# Nanobody design review: a Halovivax DUF7529 family protein

A tyrosine on a β-strand, followed by two arginines and lying beside an acidic helix, marks this site on the target, a DUF7529 family protein from Halovivax. All structures and binding effects described here are computed, not measured.

Target sequence: MTTDRGPDDEPSADGGPDDSSPWAELLADAESIADEYRADGWTVERLRTRDVAPWRTDEEPAGDDAAGGFLTLVGDESFDEIEARVAEGTFASAEVYRRRVGDAVLAIAVELDAPTETAVVVPLYYRPEEARAALDAAGAAGELQVRVRPEGRDDWLTFVHDDPELFEPDDPR

Starting nanobody: DVQLQASGGGSVQAGGSLRLSCVASQNIERFYGMGWYRQVPGSQRERVALIFYELISYAGSVEGRFTISRDNAKNSIYLQMNNLKPEDSAVYYCRAKNDNSYWGQGTQVTVSS

A model of the two together, with the target as the first chain:
Amino acid sequence: MTTDRGPDDEPSADGGPDDSSPWAELLADAESIADEYRADGWTVERLRTRDVAPWRTDEEPAGDDAAGGFLTLVGDESFDEIEARVAEGTFASAEVYRRRVGDAVLAIAVELDAPTETAVVVPLYYRPEEARAALDAAGAAGELQVRVRPEGRDDWLTFVHDDPELFEPDDPR
Amino acid sequence: DVQLQASGGGSVQAGGSLRLSCVASQNIERFYGMGWYRQVPGSQRERVALIFYELISYAGSVEGRFTISRDNAKNSIYLQMNNLKPEDSAVYYCRAKNDNSYWGQGTQVTVSS
């Protein structure tokens, strides 16, 4: 069977096609991270990521209006819940967890708002080769954008990361 | 009872390197989280580097300069710190996590310009 959303190429939006896949493992780890924050008294929303694509502006004058990062896709109801959850916060800090699996990077962006003790946990995946232009645009801008959008309408939320280098793949040492 | 023994701190000039070690008294495979935190007097501890299951996370200020690693056979984790800067000066603590959280005693790192 051939699909556009195989586990090696693209994760499934509803938690993956295979419970033993690297994506399923990442989602379980994301829930464990969320539980760590909940144990510390935080309100935590874990995104049900259905798709991830690298993203950058179509216009890329040097250092002028460059923007880059990732566009994540969620269901409409999940988007409404996230939008309501983040309404009172600025989410000025974040943590990034990552591992390399073959030619892909699996990552979790943890968006944090300390004043409201609210966290949004964003599972991501990308191939560095396919994300190169987006990562370069983010590096030039000095910030990386994680955008979350609903499947059924033209809307989105943006989380801004001040350390785009945290999304670069690890080098062996 | 779990004990964590941190070592390898010291004084170094800016641009230098240090390697911290943390040895656990028990098999470290029982912990899903292990890593390093640091604290400057008057501030909260900040995460420096963490192994969480198979994931690795670094603070943005150390990315590319510090490397965390794990050696199950030696019940140890390490923090290789390269290109040290004066702002890296702090007491460094190792931590191990399962149902409980365990902290080692700190080791002082001092970087002079």

Numbering runs sequentially along each chain, not by an antibody scheme.

That tyrosine is target Y97, and the binder's CDR2 surrounds it with L50, F52, L55 and S57. Binder I56 forms a backbone-to-backbone hydrogen bond with target R98, while binder Y32 and K97 meet E36 on the target helix.

## Step 1: Y58G

Y58G is computed to be strongly unfavorable. The CDR2 tyrosine only grazes target V96, R98 and L166, yet with glycine no reliable binding pose emerges. Such light contacts do not explain the loss; the ring may support CDR2's own shape.

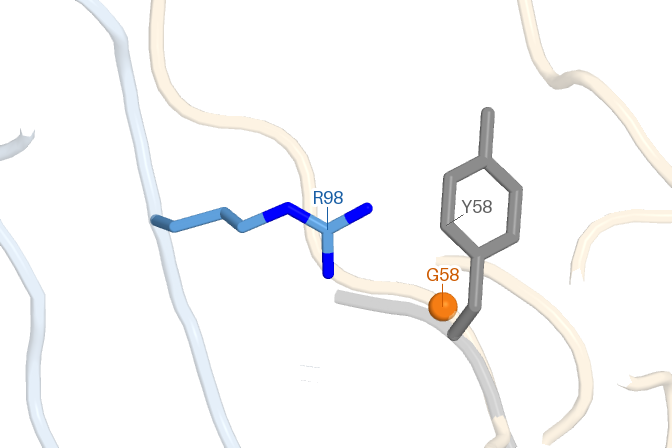
Y58G overlaid on the earlier pose, with the old side chain gray, the new residue orange and target R98 blue. Throughout, dashed lines are the polar contacts of just the one model drawn; some don't hold up in repeat predictions, and the text doesn't count them.

## Step 2: S57I

With S57I, predicted affinity decreases sharply. The CDR2 serine hydrogen-bonds to the backbone of target V96 and rests against Y97. Isoleucine lacks the hydroxyl and adds branched bulk, either of which could explain why the binder's placement becomes uncertain.

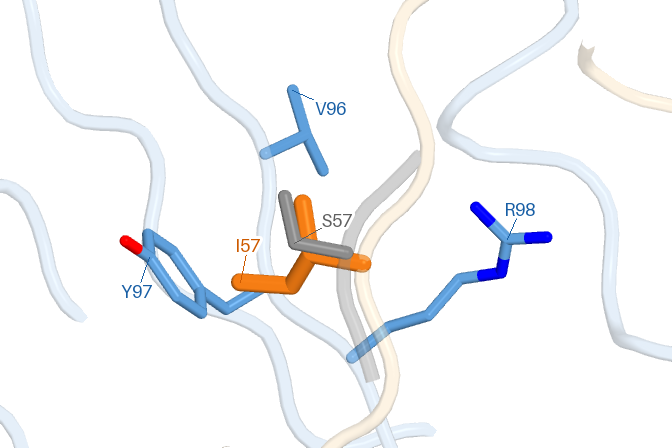
S57I overlaid on the earlier pose, beside target V96, Y97 and R98.

## Step 3: Y32W

Y32W comes out far behind in the prediction. The CDR1 tyrosine lies against target E36 and hydrogen-bonds to it, whereas tryptophan yields no dependable pose. The larger indole probably cannot offer the carboxylate a donor in the same place.

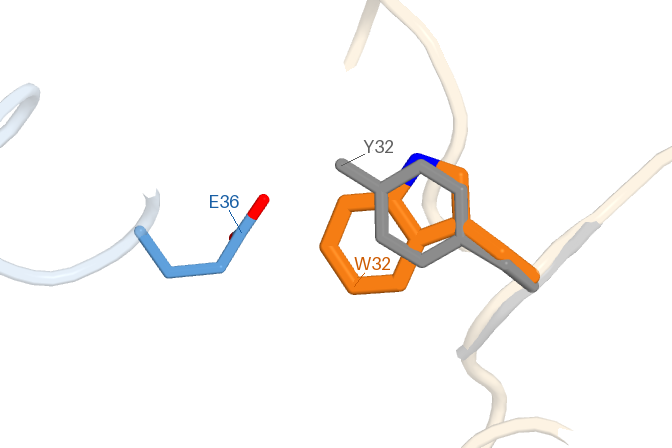
Y32W superimposed on the earlier pose, near target E36.

## Step 4: F52Y

The modelled interface improves with F52Y, which enters the working design. The CDR2 ring still sits against target S32, I33, E36 and Y97, and now hydrogen-bonds to S32 and E36. The added hydroxyl appears to suit the polar rim of this patch.

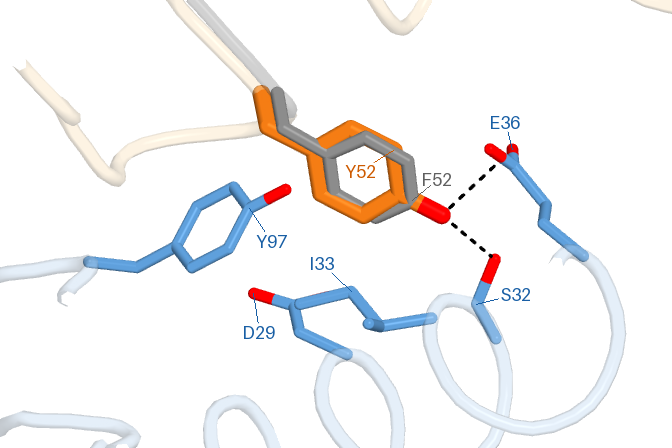
F52Y among target D29, S32, I33, E36 and Y97.

## Step 5: Y53L

Y53L is predicted to be harmful and is dropped. Both CDR2 side chains touch target D29, but leucine offers that acid nothing polar. Binder Y32 and Y52 gain contacts with the helix, while binder E54 comes near target E25, a possible source of repulsion.

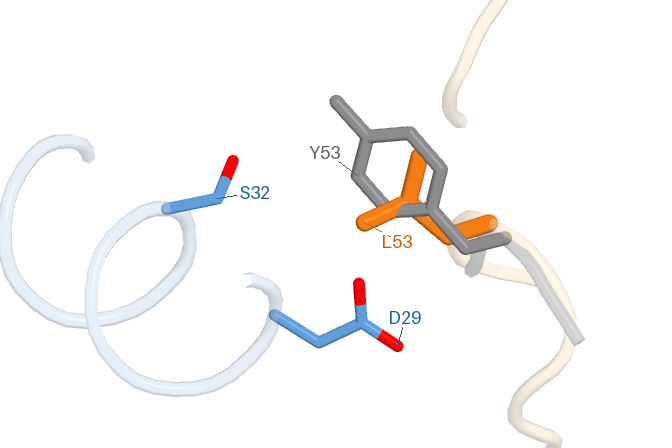
Y53L beside target D29 and S32.

## Step 6: E29S+Y53N

Predicted affinity increases with E29S+Y53N, and both substitutions join Y52 in the working design. N53 keeps the contact with target D29 and adds a hydrogen bond, a natural pairing of amide and carboxylate. Binder Y52 now reaches D29 too. Binder position 29, in CDR1, makes no lasting contact either way, though removing an acid could help against an acidic helix. Their contributions cannot be separated.

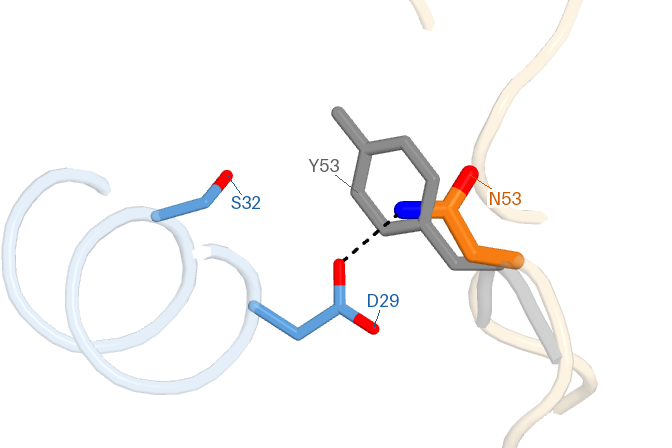
Y53N beside target D29 and S32.

## Step 7: Y58R

Under Y58R, the modelled interface deteriorates severely. Tyrosine's faint contacts with target V96, R98 and L166 give way to an uncertain pose. Repulsion from R98 is possible, but since glycine also fares badly, loss of the ring is the simpler inference.

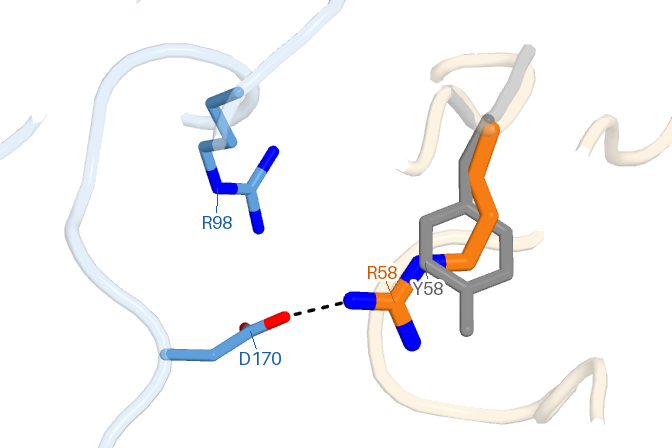
Y58R with target R98 and D170.

## Step 8: Y52Q

Y52Q is predicted to be very harmful. Glutamine only brushes target S32, I33, E36 and Y97, and reproduces neither of tyrosine's hydrogen bonds. A flexible polar chain seems a poor replacement for the broad face of a ring.

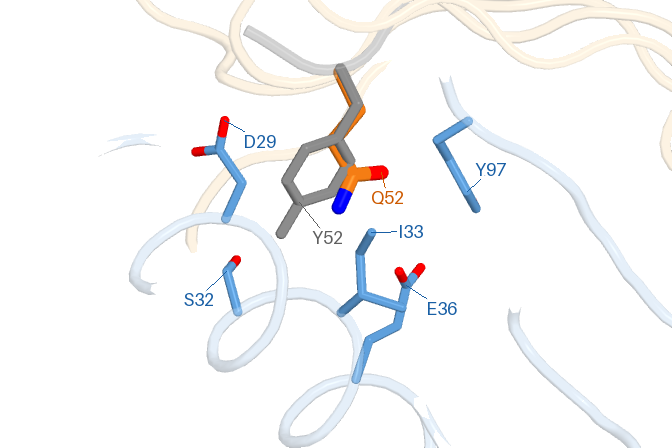
Y52Q among target D29, S32, I33, E36 and Y97.

## Step 9: L55I

L55I comes out far behind in the prediction. This CDR2 leucine nestles between target L26 and D29 on the helix and Y97, R98 and R99 on the strand. Its isomer leaves the binder without a credible pose, suggesting that shape matters beyond hydrophobicity.

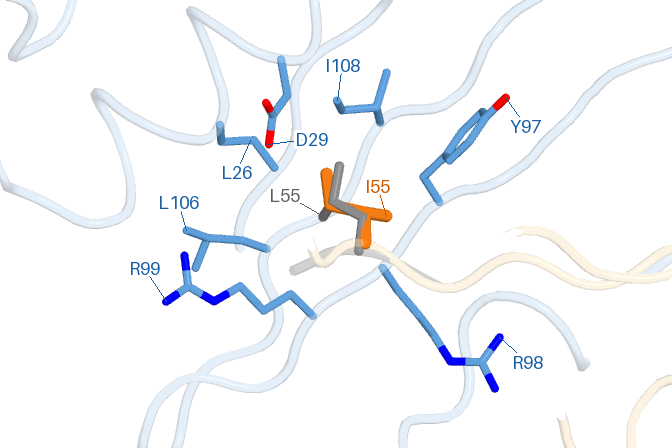
L55I overlaid on the earlier pose, with nearby target residues including L26, Y97 and R99.

## Step 10: Y52F+D99S

Y52F+D99S is computed to be unfavorable, so neither is kept. Phenylalanine retains most of the packing but loses the hydrogen bonds to target S32 and E36. Binder position 99, in CDR3, has no stable contact before or after. The missing hydroxyl is a likely cause given step 4, although D99S may contribute.

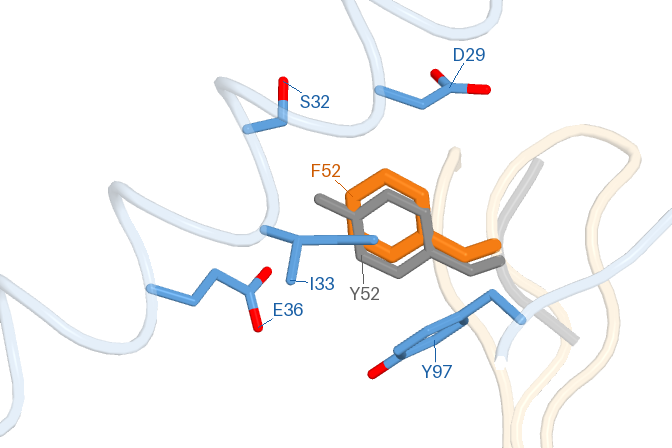
Y52F among target D29, S32, I33, E36 and Y97.

## Step 11: Y32F+Y58A

Predicted affinity decreases steeply with Y32F+Y58A. One substitution removes the hydroxyl that bonds to target E36, the other removes the ring skimming V96, R98 and L166, and the pose becomes unreliable. Either could be responsible.

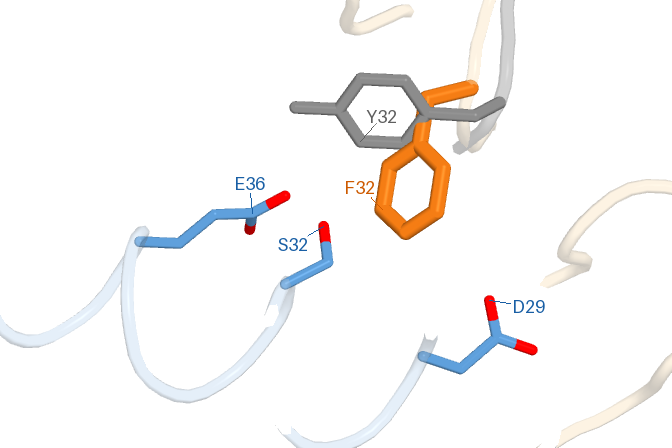
Y32F overlaid on the earlier pose, near target D29, S32 and E36.

## Step 12: Y52F+L55K

Together, Y52F+L55K are predicted to be highly harmful. No trustworthy pose remains. Besides giving up the Y52 hydrogen bonds, the pair puts a charge where leucine meets target L26, Y97, R98 and R99. Lysine plausibly suits neither the nonpolar nor the positive neighbors, but it is not tested alone.

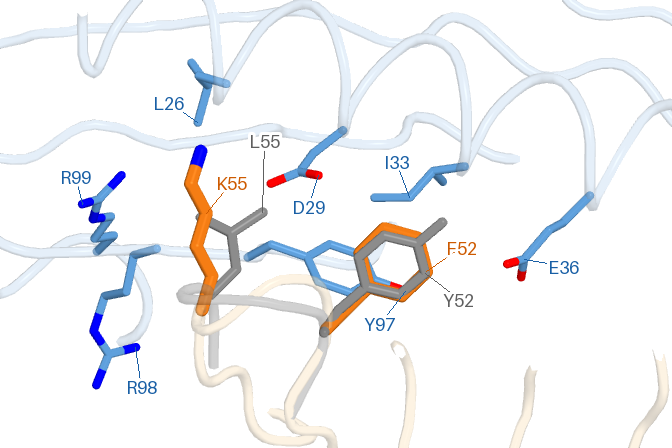
Y52F+L55K superimposed on the earlier pose, with target residues including L26, E36, Y97 and R99.

## Step 13: Y32F+Y52R

The modelled interface deteriorates greatly with Y32F+Y52R. Binder R52 forms a salt bridge with target E36, hydrogen-bonds to S32 and lies against I33 and Y97. Binder F32, however, loses its bond to E36 and scarcely reaches it. The new charge pair apparently cannot make up for replacing both tyrosines.

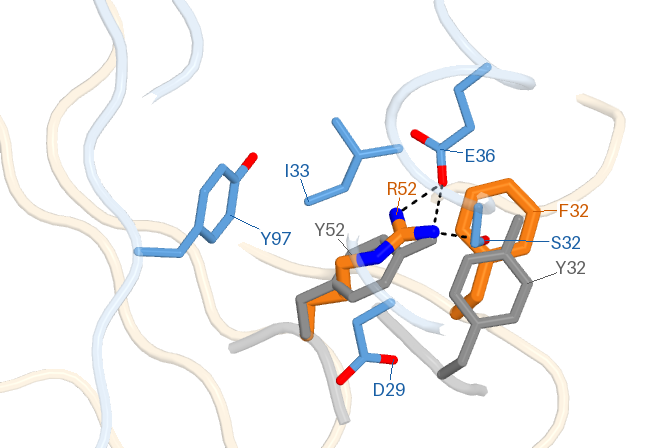
Y32F+Y52R with target D29, S32, I33, E36 and Y97.

## Step 14: G33L+Y52F

G33L+Y52F comes out ahead in the prediction, and both pass into the working design. F52 gives up the hydrogen bonds but stays against target D29, S32, I33 and Y97. Binder position 33, in CDR1, makes no persistent contact as either residue, so the contacts do not explain the gain. Since step 4 favors tyrosine, L33 probably more than compensates, perhaps by bracing the binder's loops.

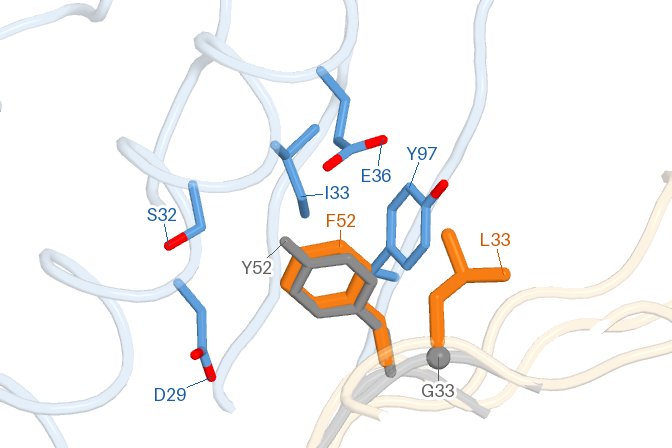
G33L+Y52F with target D29, S32, I33, E36 and Y97.

## Step 15: L50I+S57K

L50I+S57K is computed to be very unfavorable. I50 hardly reaches target Y97, which leucine leans on. K57 trades serine's hydrogen bond to the target V96 backbone for a salt bridge with E95. Binder R47 and K97 also lose packing against target E95 and E36, respectively. Either substitution may be disturbing a close fit along the strand.

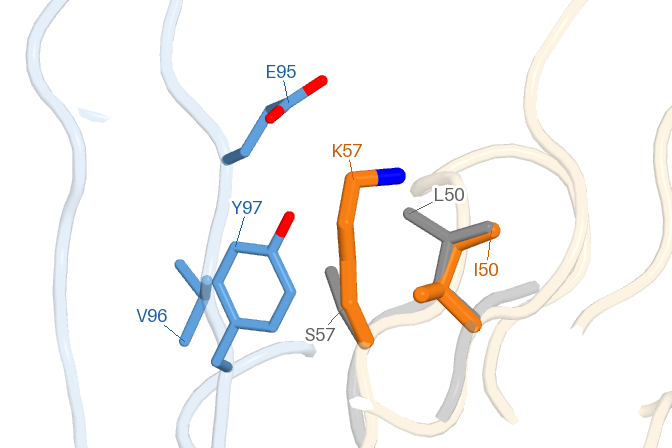
L50I+S57K beside target E95, V96 and Y97.

## Step 16: L55V

With L55V, predicted affinity decreases drastically. Leucine, by now also touching target I108, spans helix and strand, while valine gives no convincing pose. Like isoleucine, valine branches next to the backbone and probably cannot fill the space in the same way.

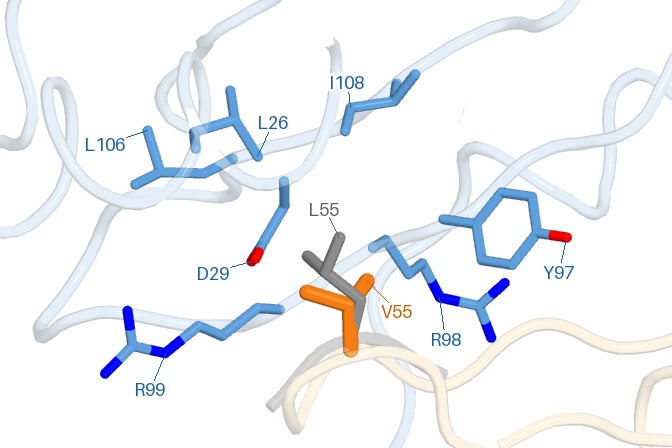
L55V overlaid on the earlier pose, with target residues including L26, Y97 and I108.

## What the target wants from a binder

The best design is that of step 14, far ahead of the start in the prediction and with a confidently modelled interface. It carries E29S+G33L+Y53N, with position 52 back at phenylalanine.

Final nanobody: DVQLQASGGGSVQAGGSLRLSCVASQNISRFYLMGWYRQVPGSQRERVALIFNELISYAGSVEGRFTISRDNAKNSIYLQMNNLKPEDSAVYYCRAKNDNSYWGQGTQVTVSS

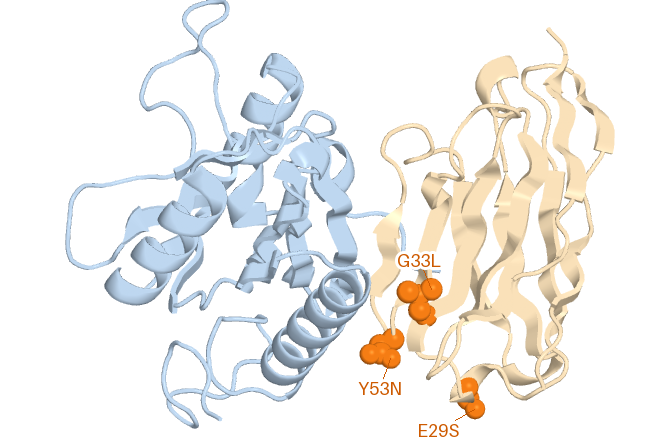
The whole final complex, with the target pale blue, the binder pale orange and side chains differing from the start as orange spheres.

The predictions favor a CDR2 fitted closely around target Y97: leucine at 55, an aromatic ring at 52, and a small hydrogen-bonding serine at 57, with L50 and the I56 backbone bond retained. Tyrosine leads phenylalanine at 52 in the direct comparison, but is untested alongside L33.

Toward the acidic helix, they favor donors and positive charge, with binder Y32 and K97 at target E36 and binder N53 at target D29. Framework R47 and E63 add salt bridges to target E95 and R98. Binder S29, N53 and L33 have support only from paired substitutions.

The predictions argue against β-branched residues at 55, bulk at 57, tryptophan at 32, nonaromatic residues at 52, and replacing Y58, however lightly it touches the target. Neither variant that gains a salt bridge at the expense of existing hydrogen bonds and packing is predicted to benefit.